The target was phosphoglycolate phosphatase from Alphaproteobacteria.

Target sequence: MSVLVFDLDGTLVDTIADLTATLNAVLTGAGHPAVPVETMRVAAGQGARVMLREGLALSGTRLAEEEIDPLYTAFLAHYEAHIADFSRPFPGAVAAIEALRAEGWRCAVCTNKLERLARPLLDALDLTRLFEAVVGGDTFQRAKPHAEPVLGAIARAGGAARGSVMIGDSATDINAARAAGLPVVAVDFGYTAIPVRDLGPDRIISHYDRLAEAVAAVSRGVAMGQN

Starting minibinder sequence: SIIITPEHFEYALKNKNPAYFYRAARKAEDIEKFTPLVQKFAEQAMRENTDVSLGFALHTLKYAVKEKPKNKTFKRLLKQIEEALASR

Predicted starting complex, target first:
């Protein structure tokens, strides 16, 4: 069984508006200025603690980690209550996944987002039905860029690493795919600090209309090598 | 070298400044001496019922329980704050 393994934030779902709204609710609730959404695009891909540090830094505030801890708690509580106010799948993602599943692919989510946040997000967007497995950053002992959560997602989806493909938007996803021995299709519209063309993925797509073609291309290489 | 007094905590409560309360609690030589004020803080946070106020109350009570694990008031308040956050 071949599995398509998707990153969540910046790959499957455009979450920047909700993550930044959560950041701003926490910052303003703690007496700090709100930040523009465009300033958080890279930080959002690195997680809530990075968003808090970077958001505070924009106004010249630097807090010790123990002072970040209450803000991080507030961030998680707010985000969980507002999981999908503005979040939407990227254009064409649902149709592309449905088509690949009709061809016999299984699908899994592998995200560094906490599993208890990832599942309600997928439920709210009616995406859970598309995935045999959901792996969060806390589901296994190690998170991406280690191979463990990727291989774990494949196994939980009932598949094998051979023939499976990673889809992601960042160095973390590309490095996790390499560690797992998988080809990787990168999207170029995500939340990466380094442009994906500089990270050496096997294919790059700018829209999900190209996903099936890209998956076929990287899978032909695997099929040719399986002897 | 600042000595934490009841007035530090009362200032934070009056001004609804949970970050100040949390910082004062962490600097106090003996947080148990201020148990009634910690209780007022937790109760205020639960009445306000905001993620930020409950977040600071949670971490204040976690600190207080760690420092004074036999204080039954701190343990009860921590549980109440945890329940308030879980219910949001």
């Amino acid at each position: 069984m071949s599995v398509l393994v998707f990153d969540l934030d910046g790959t499957l779902v455009d979450t920047i508006a909700d993550l930044t709204a959560t950041l701003n609710a926490v910052l303003t609730g703690a007496g700090h200025p709100a930040v523009p959404v465009e300033t958080m695009r890279v930080a959002a891909g690195q997680g809530a603690r990075v968003m808090l540090r970077e958001g505070l830094a924009l106004s010249g505030t630097r807090l010790a980690e123990e002072e970040i801890d209450p803000l991080y708690t507030a961030f998680l509580a707010h985000y969980e209550a507002h999981i999908a106010d503005f979040s939407r799948p990227f254009p064409g993602a649902v149709a592309a996944i449905e088509a690949l599943r009709a061809e016999g692919w299984r699908c899994a989510v592998c995200t560094n987002k906490l599993e208890r946040l990832a599942r309600p997000l997928l439920d709210a967007l009616d995406l859970t039905r598309l995935f045999e497995a959901v792996v969060g950053g806390d589901t296994f002992q190690r998170a991406k860029p280690h191979a463990e959560p990727v291989l774990g997602a494949i196994a939980r989806a009932g598949g094998a690493a051979r023939g499976s493909v990673m889809i992601g938007d960042s160095a973390t996803d590309i490095n996790a795919a390499r560690a797992a021995g998988l080809p990787v299709v990168a999207v170029d519209f995500g939340y990466t600090a380094i442009p994906v063309r500089d990270l050496g993925p096997d294919r790059i797509i700018s829209h999900y209309d190209r996903l099936a073609e890209a998956v076929a291309a990287v899978s032909r290489g695997v099929a040719m090598g399986q002897n | 070298s600042i000595i934490i007094t009841p007035e530090h905590f009362e200032y934070a409560l009056k001004n609804k400044n949970p970050a100040y309360f949390y910082r004062a609690a962490r600097k106090a030589e003996d947080i148990e001496k201020f148990t009634p004020l910690v209780q007022k803080f937790a109760e205020q946070a639960m009445r306000e019922n905001t993620d930020v106020s409950l977040g600071f109350a949670l971490h204040t009570l976690k600190y207080a329980v760690k420092e004074k694990p036999k204080n039954k008031t701190f343990k009860r308040l921590l549980k109440q704050i945890e329940e308030a956050l879980a219910s949001r």

All structures here were predicted by computer, and each outcome came from scoring the modelled interface, not from measurement.

The first mutant, His59Ala, was expected to be a far weaker binder than the starting design, which remained the running best. His59, on binder helix 4, had rested against target Asp69 and Pro70 and hydrogen-bonded to Thr73. Alanine offered neither the ring nor a polar group, which may explain why no reliable pose was predicted.

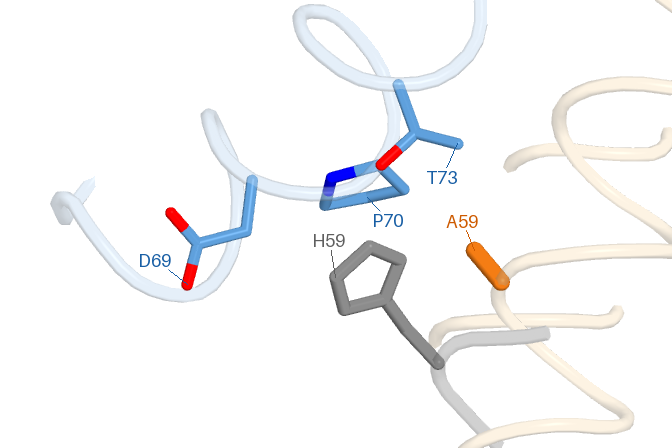
His59Ala beside target Asp69, Pro70 and Thr73, with the old side chain gray, the new one orange and target residues blue. Throughout, dashed lines are the polar contacts of just the one model drawn; some don't hold up in repeat predictions, and the text doesn't count them.

Val52Tyr was far inferior to the running best by the score. The valine, also on helix 4, had nestled against target Val26, Gly29 and Ala30, and the mutant could not be placed with confidence. A large aromatic ring was probably too bulky for this spot.

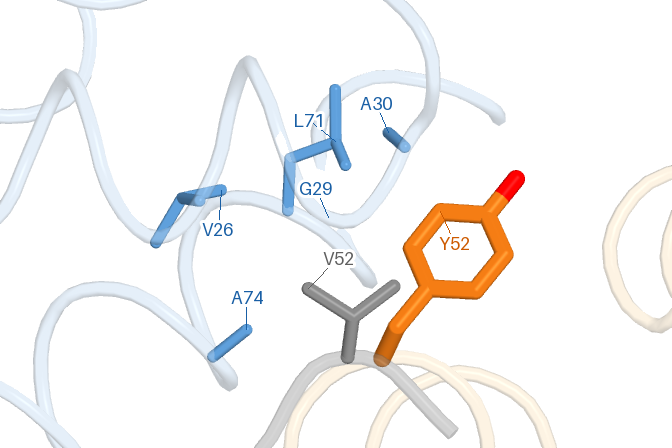
Val52Tyr with target Val26, Gly29, Ala30, Leu71 and Ala74.

Ala24Val was superior by the score and became the running best. Neither alanine nor valine at this helix 2 position made a consistent contact with the target, so the contacts did not explain the gain. An effect on the binder's own packing was one possibility.

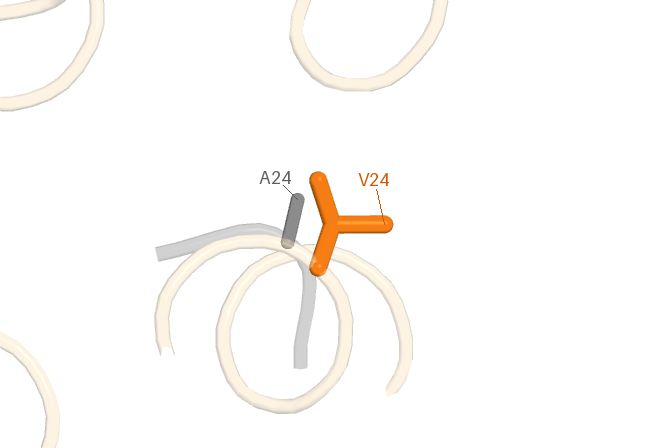
Ala24Val, with no target residue near enough to be drawn.

Phe56Val, made on the design carrying Val24, was expected to bind far more weakly. The phenylalanine on helix 4 had lain against target Pro70 and Leu71, and without it the prediction gave no dependable pose. Valine kept the hydrophobic character but was presumably too short to cover that patch.

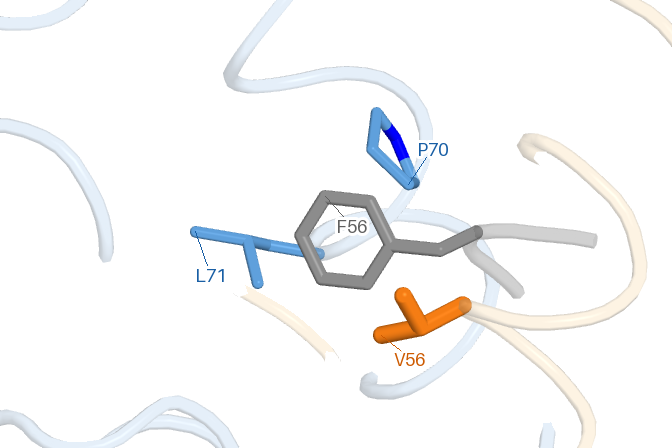
Phe56Val next to target Pro70 and Leu71.

By the score, Tyr22Arg was far inferior to the running best. Tyr22, on binder helix 2, had done two jobs, hydrogen-bonding to the backbone of target Glu66 and leaning on Pro70. The mutant's placement was uncertain. Although arginine could also donate hydrogen bonds, its flexible chain was likely a poor substitute for a flat ring against proline.

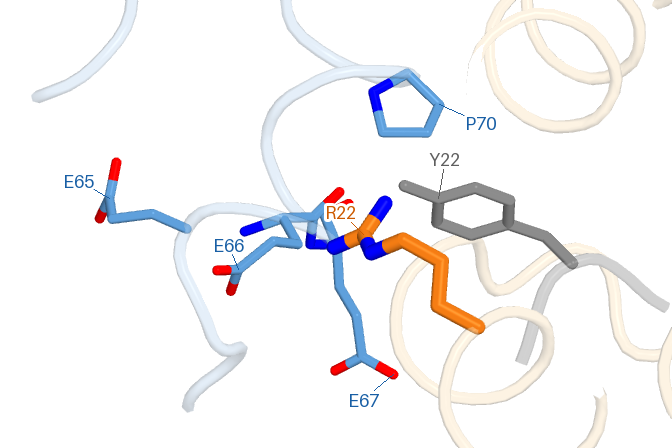
Tyr22Arg laid onto the earlier design's pose, with target Glu65, Glu66, Glu67 and Pro70.

Arg23Tyr gave a design expected to be a much weaker binder. Arg23 had reached from helix 2 to form a salt bridge with target Glu67, whereas tyrosine only grazed that glutamate. Losing the positive charge opposite an acidic stretch of the target was the likely cost.

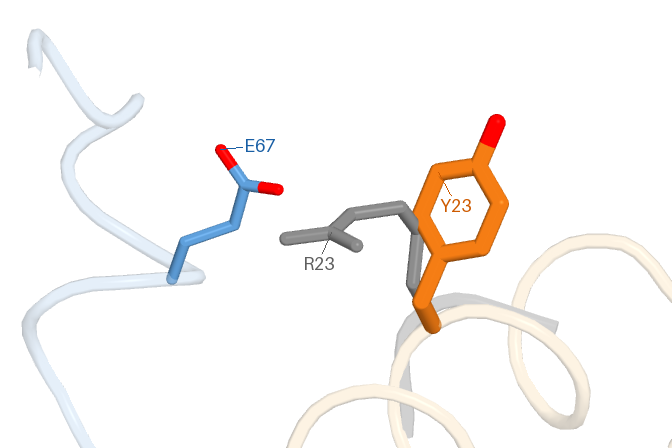
Arg23Tyr opposite target Glu67.

His59Tyr was far inferior by the score. In the running best, the histidine sat against target Asp69 and Pro70, with hydrogen bonds to Thr73 and the Asp69 backbone. No convincing pose emerged with tyrosine, suggesting that a ring with a polar group was not enough and that histidine's size and bonding geometry mattered.

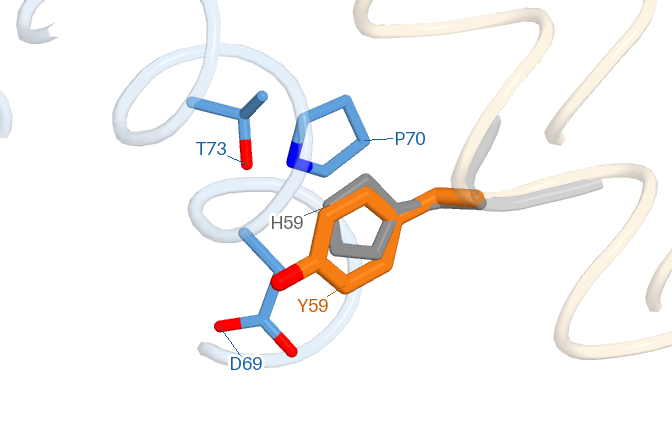
His59Tyr with target Asp69, Pro70 and Thr73.

Lys62Leu was expected to be a stronger binder, and the mutation joined Ala24Val in the running best. This helix 4 position had no lasting target contact before or after, leaving the result unexplained by the interface. Leucine, which generally favors helices, may have steadied the binder itself.

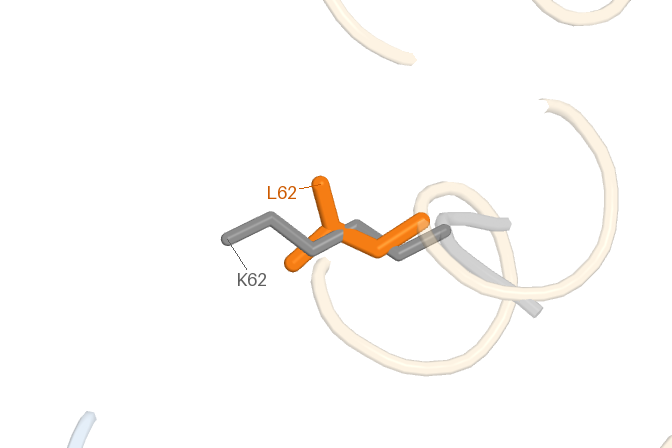
Lys62Leu, with no target residue within drawing range.

On the design carrying Val24 and Leu62, Phe56Leu was far inferior by the score. The phenylalanine had covered target Pro70 and Leu71, while the leucine mutant could not be positioned reliably. Though longer than valine, leucine apparently still could not replace the broad surface of the aromatic ring.

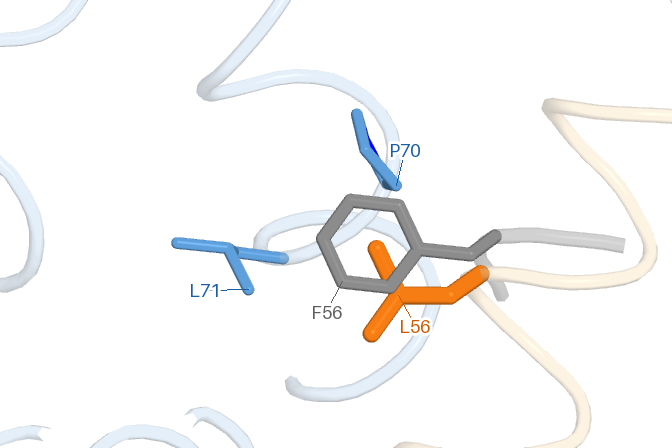
Phe56Leu beside target Pro70 and Leu71.

Arg23Tyr, now tested with Leu62 present, was again expected to bind far more weakly than the running best. The salt bridge to target Glu67 gave way to a glancing touch, and binder Arg26 also lost its contact with target Glu66. The charge pair may therefore have helped hold the neighboring turn of helix 2 against the target.

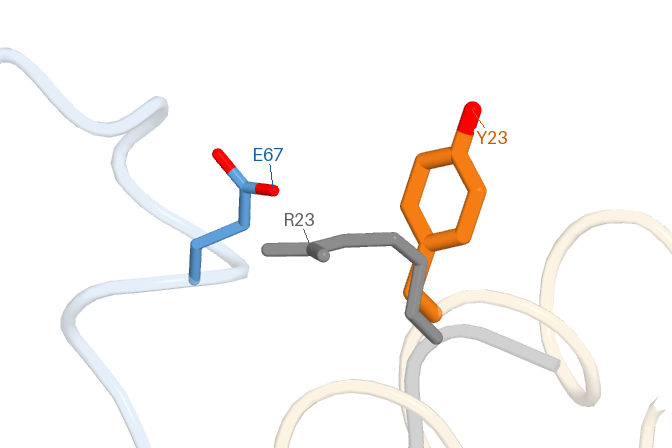
Arg23Tyr near target Glu67.

The score placed Val52Arg far below the running best. Valine had tucked against target Val26, Gly29 and Ala30, but with arginine there was no trustworthy model of the complex. Together with the tyrosine mutant, this suggested that the small nonpolar patch had little room for a large side chain, charged or not.

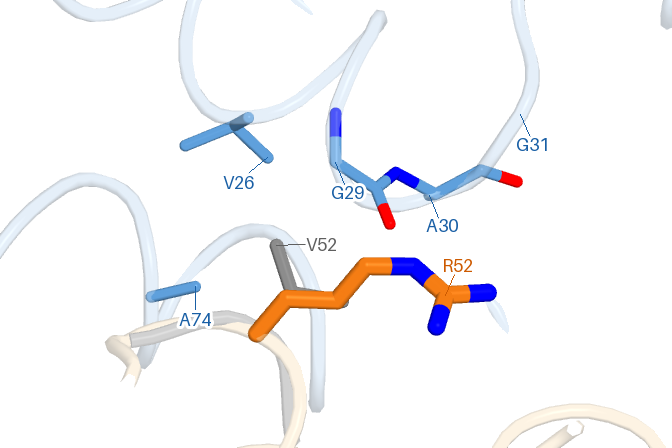
Val52Arg laid onto the earlier design's pose, with target Val26, Gly29, Ala30, Gly31 and Ala74.

Gly55Ala was far superior by the score and was carried forward with Val24 and Leu62. Glycine on helix 4 had only brushed target Pro70 and Thr73, whereas alanine fitted against both and against Ala74. Its methyl group probably filled a small gap, and replacing glycine may also have stiffened the helix. The gain came even though binder His59 lost its hydrogen bond to the backbone of target Asp69.

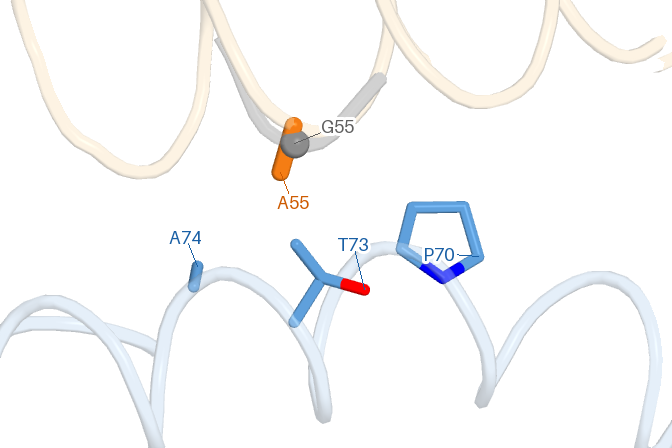
Gly55Ala with target Pro70, Thr73 and Ala74.

Arg26Tyr was expected to be a weaker binder than the new running best. Both side chains at this helix 2 position lay against target Glu66, and in the mutant binder Tyr22 also settled against that glutamate. The added contact did not compensate, perhaps because arginine's positive charge suited the acidic surface even without a salt bridge.

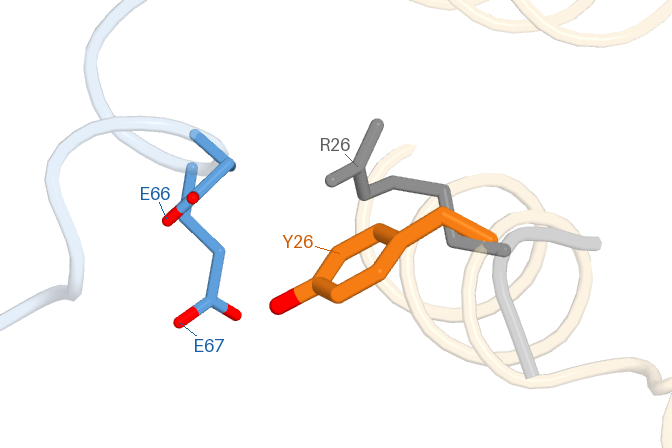
Arg26Tyr beside target Glu66 and Glu67.

With His59Lys, the design was far inferior by the score. Histidine had still touched target Asp69 and Pro70 and hydrogen-bonded to Thr73, while the lysine mutant's position on the target was in doubt. A positive charge near Asp69 was apparently no substitute for the compact polar ring.

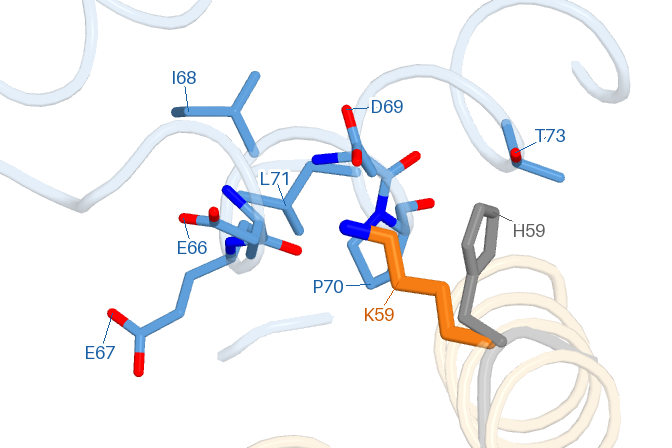
His59Lys laid onto the earlier design's pose, with target residues including Asp69, Pro70 and Thr73.

Asp51Gln was predicted to bind more weakly than the running best. Aspartate and glutamine at this helix 4 position both met target Ala74, Ala77 and His78, so the contacts did not account for the loss. The shorter side chain or its negative charge may have been a better match near His78.

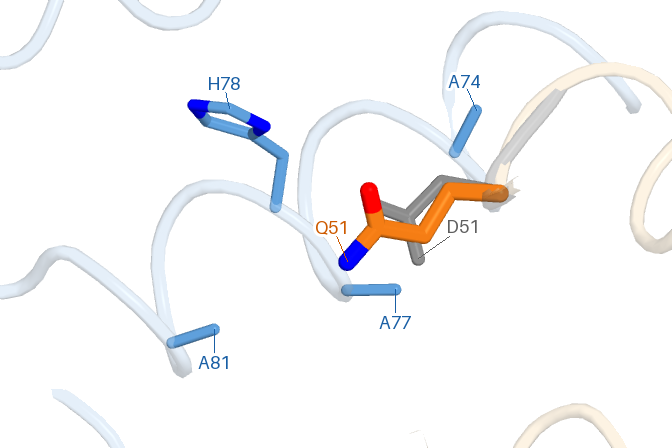
Asp51Gln with target Ala74, Ala77, His78 and Ala81.

Phe56Leu, repeated on the design that included Ala55, was inferior by the score. Leucine kept the contact with target Pro70 but no longer reached Leu71. The penalty was smaller than before, suggesting that the extra packing from binder Ala55 helped hold the interface together without the aromatic ring.

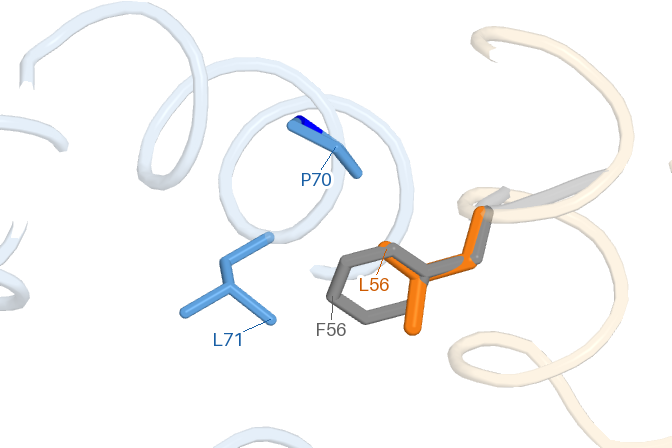
Phe56Leu next to target Pro70 and Leu71.

The best design overall was Ala24Val/Gly55Ala/Lys62Leu, which was expected to be a far stronger binder than the starting design. Its interface was predicted with confidence and rested mainly on binder helices 2 and 4, with Leu85 on helix 5 also touching target Ala77.

Final minibinder sequence: SIIITPEHFEYALKNKNPAYFYRVARKAEDIEKFTPLVQKFAEQAMRENTDVSLAFALHTLLYAVKEKPKNKTFKRLLKQIEEALASR

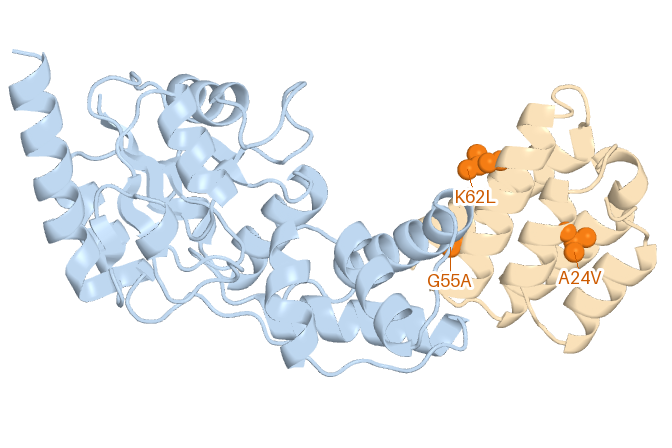
The whole final complex, with the target pale blue, the binder pale orange and the side chains that differ from the start as orange spheres.

Overall, the predictions favored a binder that closely surrounded target Pro70. On binder helix 4, that meant alanine at 55 against target Pro70, Thr73 and Ala74, phenylalanine at 56 spanning Pro70 and Leu71, and histidine at 59 hydrogen-bonding to Thr73. A compact hydrophobic valine at 52 suited the patch around target Gly29, and aspartate was preferred to glutamine at 51. On binder helix 2, the models favored tyrosine at 22 against target Pro70 and the Glu66 backbone, with arginines at 23 and 26 facing Glu67 and Glu66. Binder Val24 and Leu62 helped without consistently touching the target. The changes to avoid, by these predictions, were large side chains at 52, smaller aliphatic ones at 56, arginine at 22, tyrosine in place of the positive charges at 23 and 26, and alanine, tyrosine or lysine at 59.